The binder covers a mostly helical face of the target, a DjlA N-terminal domain-containing co-chaperone from Myxococcota. The face has exposed hydrophobic side chains, with a charged loop along one edge.

Target sequence: MDGSLRLLIGACIYVAFADRELDREERRVLVELIDKRVALPPGTVDRFIVEVLTEMALEEPLEWLREAAQDANLEATRDALVCAVEEARSHGVHQIERERVREVADALGFDAGDADALLGARG

Starting nanobody: QVQLQESGGGLVQAGGSLRLSCAASGTILSDNITGWYRQAPGKEREFVAAIFPGGGTTYADSVKGRFTISRDNAKNTVYLQMNSLKPEDTAVYYCAVFGRSETTGIPEAYWGQGTQVTVSS

Predicted starting complex, target first:
Amino acid sequence: MDGSLRLLIGACIYVAFADRELDREERRVLVELIDKRVALPPGTVDRFIVEVLTEMALEEPLEWLREAAQDANLEATRDALVCAVEEARSHGVHQIERERVREVADALGFDAGDADALLGARG
Amino acid sequence: QVQLQESGGGLVQAGGSLRLSCAASGTILSDNITGWYRQAPGKEREFVAAIFPGGGTTYADSVKGRFTISRDNAKNTVYLQMNSLKPEDTAVYYCAVFGRSETTGIPEAYWGQGTQVTVSS
Repeated sequence: MDGSLRLLIGACIYVAFADRELDREERRVLVELIDKRVALPPGTVDRFIVEVLTEMALEEPLEWLREAAQDANLEATRDALVCAVEEARSHGVHQIERERVREVADALGFDAGDADALLGARG
Repeated sequence: QVQLQESGGGLVQAGGSLRLSCAASGTILSDNITGWYRQAPGKEREFVAAIFPGGGTTYADSVKGRFTISRDNAKNTVYLQMNSLKPEDTAVYYCAVFGRSETTGIPEAYWGQGTQVTVSS
């Protein structure tokens, strides 16, 4: 589970930085998306966000995502992509958000068409 | 250009206290996640504490209850109050702020030069 949660958080962080810093409102959105998926002790989500953000910032973020996906099954990678799409939708899906979701999809082993289908479906 | 300057490190006996400061320019710390990290010789850099926009804080388990991160928005400065210090807290302490790369717009960390903390037994 920790590996799947790491991947999910990383995918969402990558999209969250598309057009702004990770400010108060962006942090709130990330926490809500994670809380919907996992029951964690209070304050644990913030720690995980910082840990993943640190790892991504010390490495190449897309390389980090590719490596994290190698240890994940298809369900985990699909859930991470869905979470990234939900993160993009919280901004309103502009061109930059679409591109970031496509980059996540590629890193996780999906086609750009899969990303576009998720972004266009109900979005 | 983002610049971070740590200060407040030094030599202290076990059980003692130190307060580290990180003064920033070129960015607004209250708008970004800012944190303290440390690196002991021969080890990887590890997370110590972070403060979020809005004031929320989080800590590594190894320092929880002993260390406190805080921010002075008027001075654009983040602090780490370190109490009940142990020899295993010996490390170079780095301040970091997480922003967007100007060229790519992806997550990027800006690091200070570090300040040495040495805890003698």

Everything I describe, structure or binding effect, is computed rather than measured. Numbering is sequential, not by an antibody scheme. Mutated positions are the binder's, and the residues they touch are the target's.

The first mutant changes CDR2: G to P at position 54 and Y to K at position 59. The old residues graze R24 and R47, respectively. With these mutations, predicted binding gets worse. The proline rests on R24, while the lysine still only grazes R47. The loop may need glycine's flexibility.

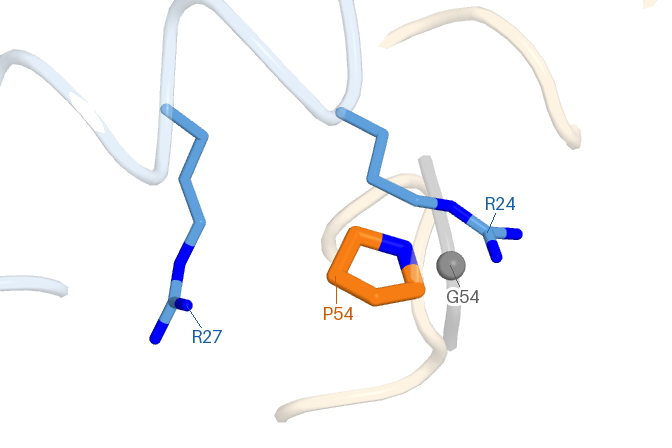
G to P at position 54 near target R24 and R27, with the old side chain gray, the new one orange and target residues blue. Each close-up shows one of several predicted models, with close polar atoms joined by dashes; some don't hold up in repeat predictions, and the text doesn't count them.

In CDR3, take G to R at position 99 and E to T at position 108. The glycine brushes F17 and E21, and the glutamate brushes A57. With both in place, the binder is predicted to outperform the starting design, so they carry forward. The arginine forms a salt bridge with E21, and the threonine stays marginal. The bridge or the removal of negative charge near an acidic surface could be responsible.

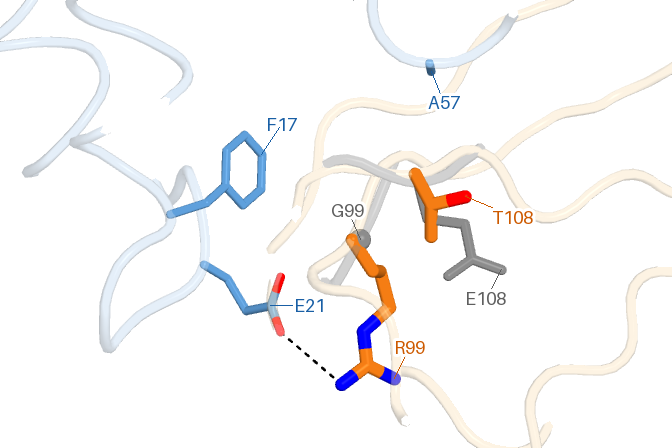
G to R at position 99 and E to T at position 108, with target F17, E21 and A57.

Next come F to H at position 98, which lies against L53, T54 and A57, and R to K at position 99, the partner of E21. Predicted affinity stays about where it is, and neither is kept. Histidine holds only L53, while lysine preserves the bridge and leans on E21. Keeping a ring and a positive charge may suffice here.

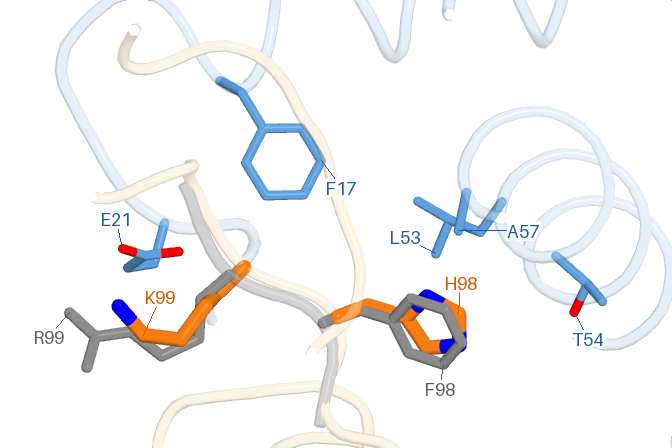
F to H at position 98 and R to K at position 99, with target E21, L53, T54 and A57.

Another mutant has T to Q at position 58, which rests on R47, and G to M at position 105, which skims F17 and target R100. Versus the best design so far, it is predicted to bind worse. Glutamine adds D46 and a hydrogen bond to the G43 backbone, but methionine gains nothing, and binder R100 loses its hydrogen bond to F17. Bulk at 105 may disturb CDR3.

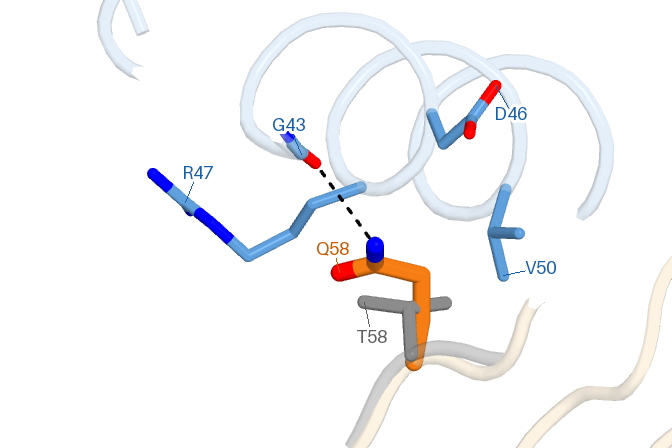
T to Q at position 58, with target G43, D46, R47 and V50.

Now take T to I at position 58, against R47, and T to H at position 108, just within reach of A57. Judged against the best design so far, they confer no real change in predicted binding and are left out. Isoleucine adds D46 and V50, and histidine has no lasting contact. Lost packing on L22 and I49 may offset the gain.

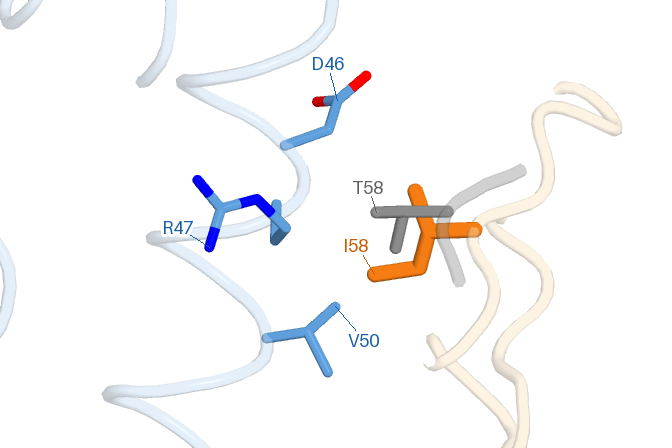
T to I at position 58, with target D46, R47 and V50.

Consider F to L at position 98, over L53, T54 and A57, with R to A at position 99, bridged to E21. Here modelled binding gets worse. Leucine no longer reaches A57, alanine makes no steady contact, and packing shifts elsewhere. Losing both ring and bridge may be too much at once.

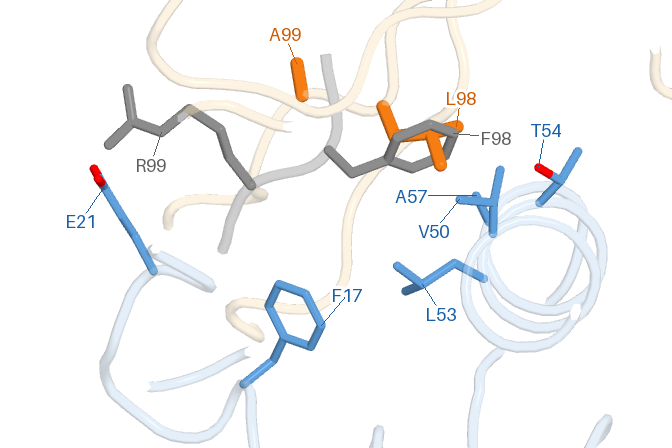
F to L at position 98 and R to A at position 99, with target E21, L53, T54 and A57.

Back in CDR2 are P to D at position 53, which sits on D23 and R24, and G to F at position 54, at the fringe of R24. With these in place, the binder is expected to underperform the best design so far. Phenylalanine covers R24 and R27, but aspartate keeps only D23. Charge repulsion or a distorted turn could be the cost.

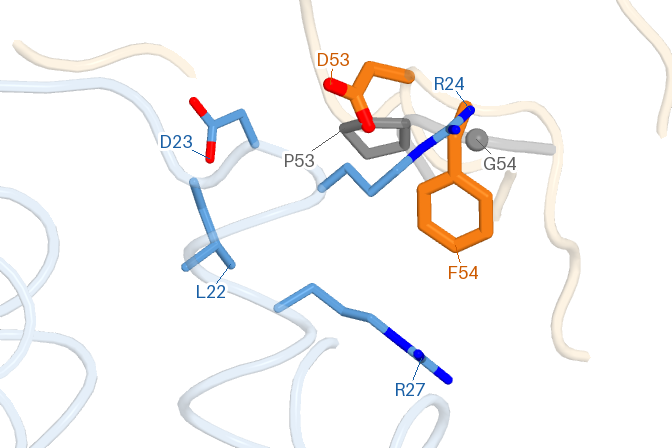
P to D at position 53 and G to F at position 54, with target D23, R24 and R27.

Then we have R to L at position 100 and I to D at position 106. The arginine lies along F17 and D19 to E21, hydrogen bonding to the F17 and A18 backbone, and the isoleucine touches Y14 and P61. Affinity will probably stay put, and the design is unchanged. Leucine keeps the packing without those bonds, and aspartate keeps only P61. Removing a positive charge near target R100 may compensate.

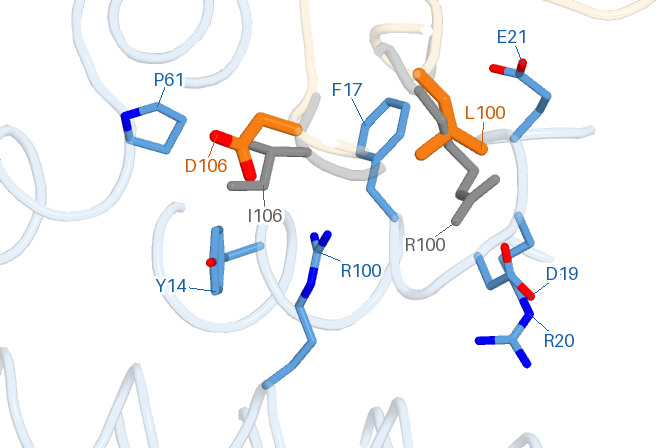
R to L at position 100 and I to D at position 106, with target Y14, F17, E21, P61 and R100.

The next pair is R to P at position 99, paired with E21, and T to E at position 108, beside A57. Versus the best design so far, it binds worse in the prediction. Both new residues make only glancing contact, and binder P53 leaves D23 and R24. Proline may reshape CDR3, and the returning negative charge may contribute.

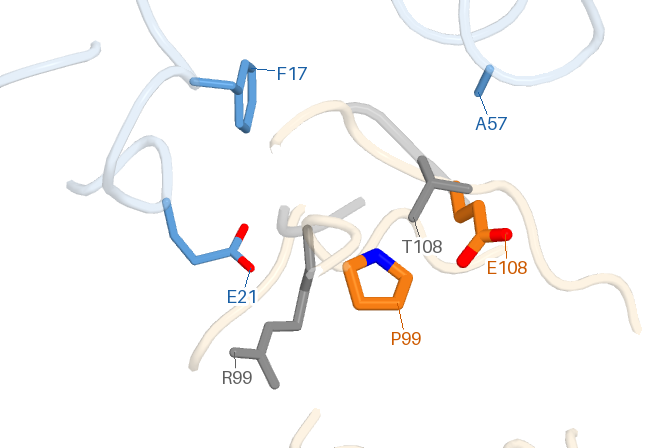
R to P at position 99 and T to E at position 108, with target F17, E21 and A57.

Take F to Y at position 52, nestled among R27, D46, I49 and V50, with F to L at position 98, on L53, T54 and A57. Together they confer diminished predicted binding. Tyrosine hydrogen bonds to the D46 backbone but loses I49, leucine holds only L53, and the E21 bridge disappears. A hydrogen bond seems poor payment for that much packing.

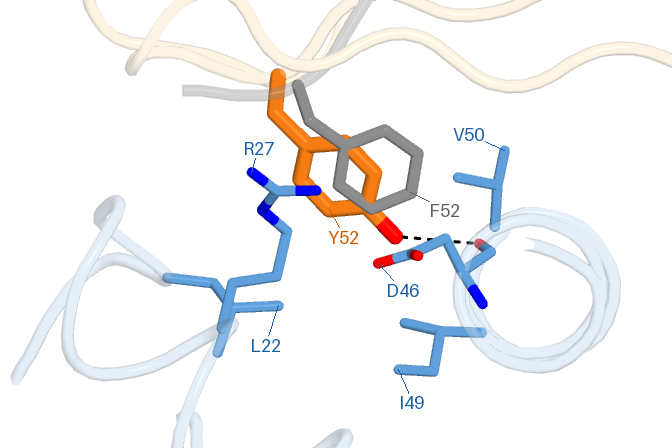
F to Y at position 52, with target R27, D46, I49 and V50.

When it comes to F to K at position 52, in that same site, and Y to W at position 59, whose backbone bonds to R47, predicted binding gets far worse. The binder has no reliable placement, so there are no new contacts to read. Plausibly, a charge suits neither the hydrophobic I49 and V50 nor the positive R27.

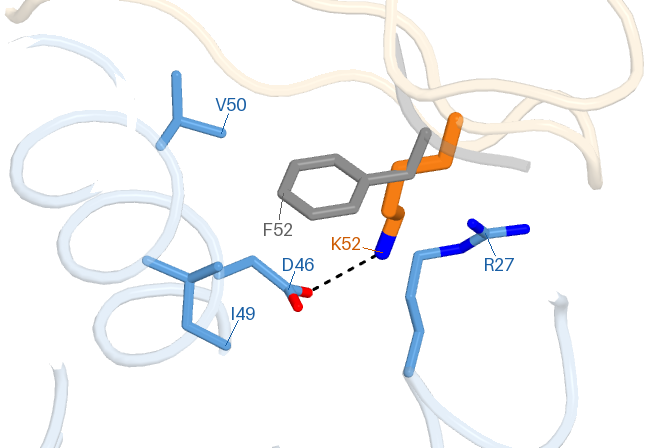
F to K at position 52, with target R27, D46, I49 and V50.

Now try N to D at position 32 in CDR1, which brushes E21 and L22, and R to W at position 100, along F17 to E21. With these in place, the binder is predicted to fall behind the best design so far. Aspartate makes no stable contact, perhaps repelled by E21. Tryptophan keeps F17 and R20 but loses D19 and E21, and may be too bulky to follow the loop.

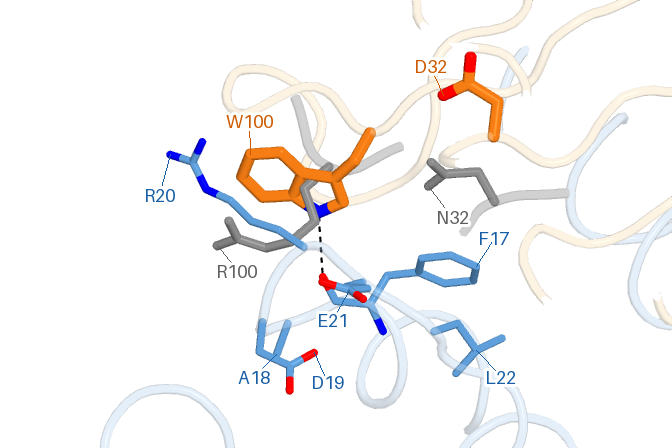
R to W at position 100 and N to D at position 32, with target F17, D19, R20 and E21.

Another pairing is R to P at position 99, the E21 partner, and T to I at position 104, whose backbone bonds to target R100. Expected affinity drops sharply. Proline loses touch with the target, isoleucine lacks the backbone bond, and binder P53 again leaves D23 and R24. A changed CDR3 shape may shift the whole binder.

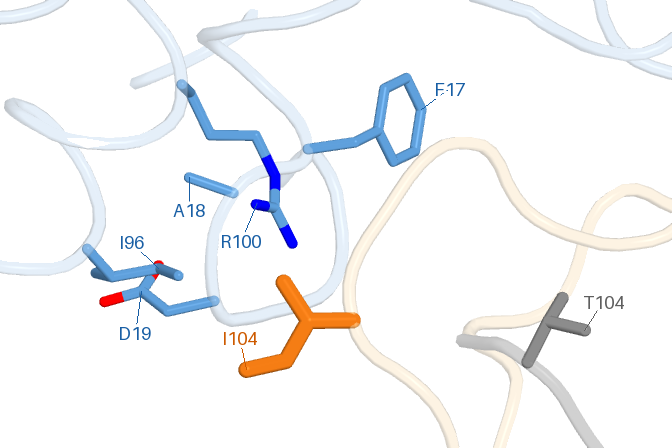
T to I at position 104, with the old binder laid onto the new pose, near target F17, A18, D19 and R100.

Next are N to H at position 32, at the edge of E21 and L22, and R to A at position 99, bridged to E21. Versus the best design so far, this mutant is predicted to bind better, and both mutations are kept. Histidine packs on E21, which alanine merely brushes. The bridge is evidently dispensable, perhaps because histidine now covers E21.

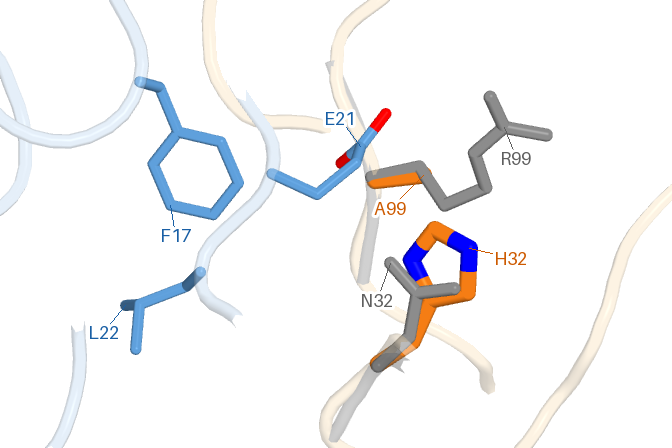
R to A at position 99 and N to H at position 32, with target F17, E21 and L22.

Consider P to S at position 53, on D23 and R24, and G to S at position 54, just touching R24. Judged against the best design so far, they confer weaker computed binding. The serines take D23 and R24 respectively, so contacts explain little. The turn may prefer its original backbone shape.

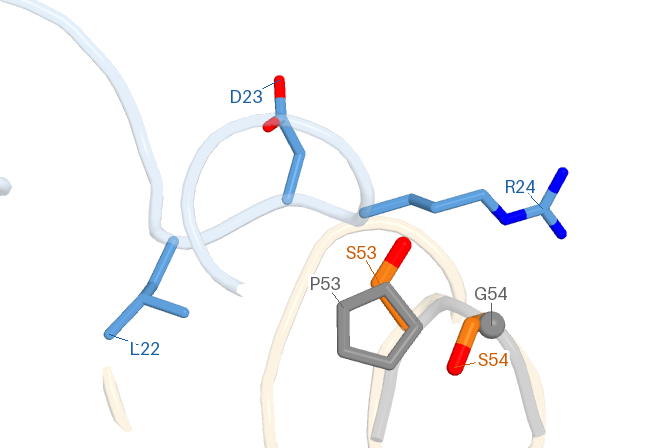
P to S at position 53 and G to S at position 54, with target L22, D23 and R24.

Then comes A to R at position 99, which skims F17 and E21, with G to E at position 105, whose backbone bonds to target R100. Predicted binding gets worse. Glutamate forms a salt bridge with target R100, but arginine does not recover its own with E21. Histidine may already occupy that spot, and 105 may need glycine's flexibility.

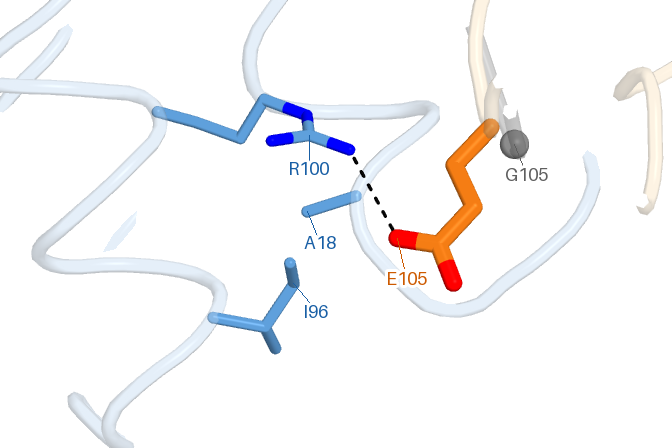
G to E at position 105, with target A18, I96 and R100.

Take A to M at position 99, near F17 and E21, and P to M at position 107, on F17. With both in place, the binder is predicted to outperform the best design so far, and they are kept. Binder M99 remains peripheral, while M107 spreads over F17, L53, M56 and P61. Filling that hydrophobic patch is the likelier cause, though neither is tested alone.

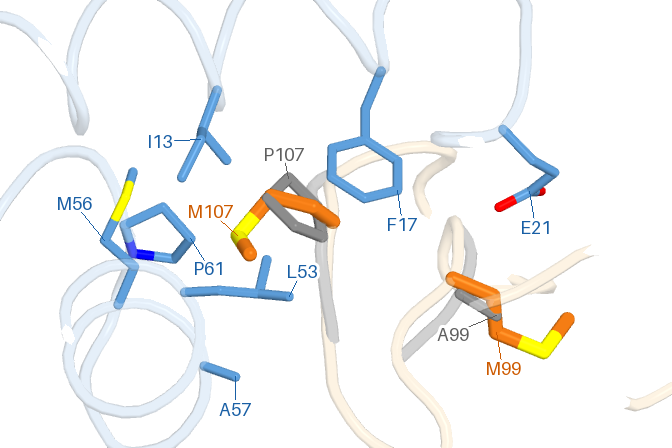
P to M at position 107 and A to M at position 99, with target F17, L53, M56 and P61.

That mutant is the best overall, carrying H32, M99, M107 and T108. It has a confidently modelled interface and is predicted to bind far better than the start.

Final nanobody: QVQLQESGGGLVQAGGSLRLSCAASGTILSDHITGWYRQAPGKEREFVAAIFPGGGTTYADSVKGRFTISRDNAKNTVYLQMNSLKPEDTAVYYCAVFMRSETTGIMTAYWGQGTQVTVSS

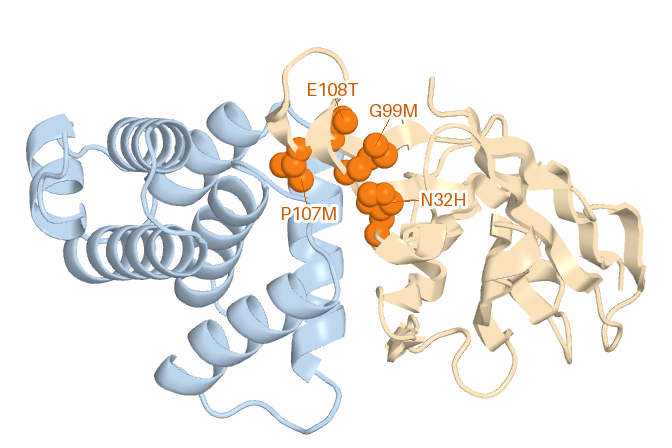
The final complex, with the target pale blue, the binder pale orange and side chains that differ from the start as orange spheres.

So what does this target want? Since mutations come in pairs, individual assignments are inferences. The predictions favor hydrophobic coverage: phenylalanine at binder position 52 against target I49 and V50, a ring at 98 over target L53, and methionine at 107 reaching target F17 and M56. Binder Y37, F47 and W111 support this on target T54, V50 and L58, but go untested.

Along the target's charged loop, they favor histidine at 32 and arginine or leucine at 100, with no need for a salt bridge from 99. They also favor keeping binder P53, G54, T104 and G105, and a neutral residue at 108. They disfavor charge at 52, proline at 99, tryptophan at 100, and acids facing target E21 or D23.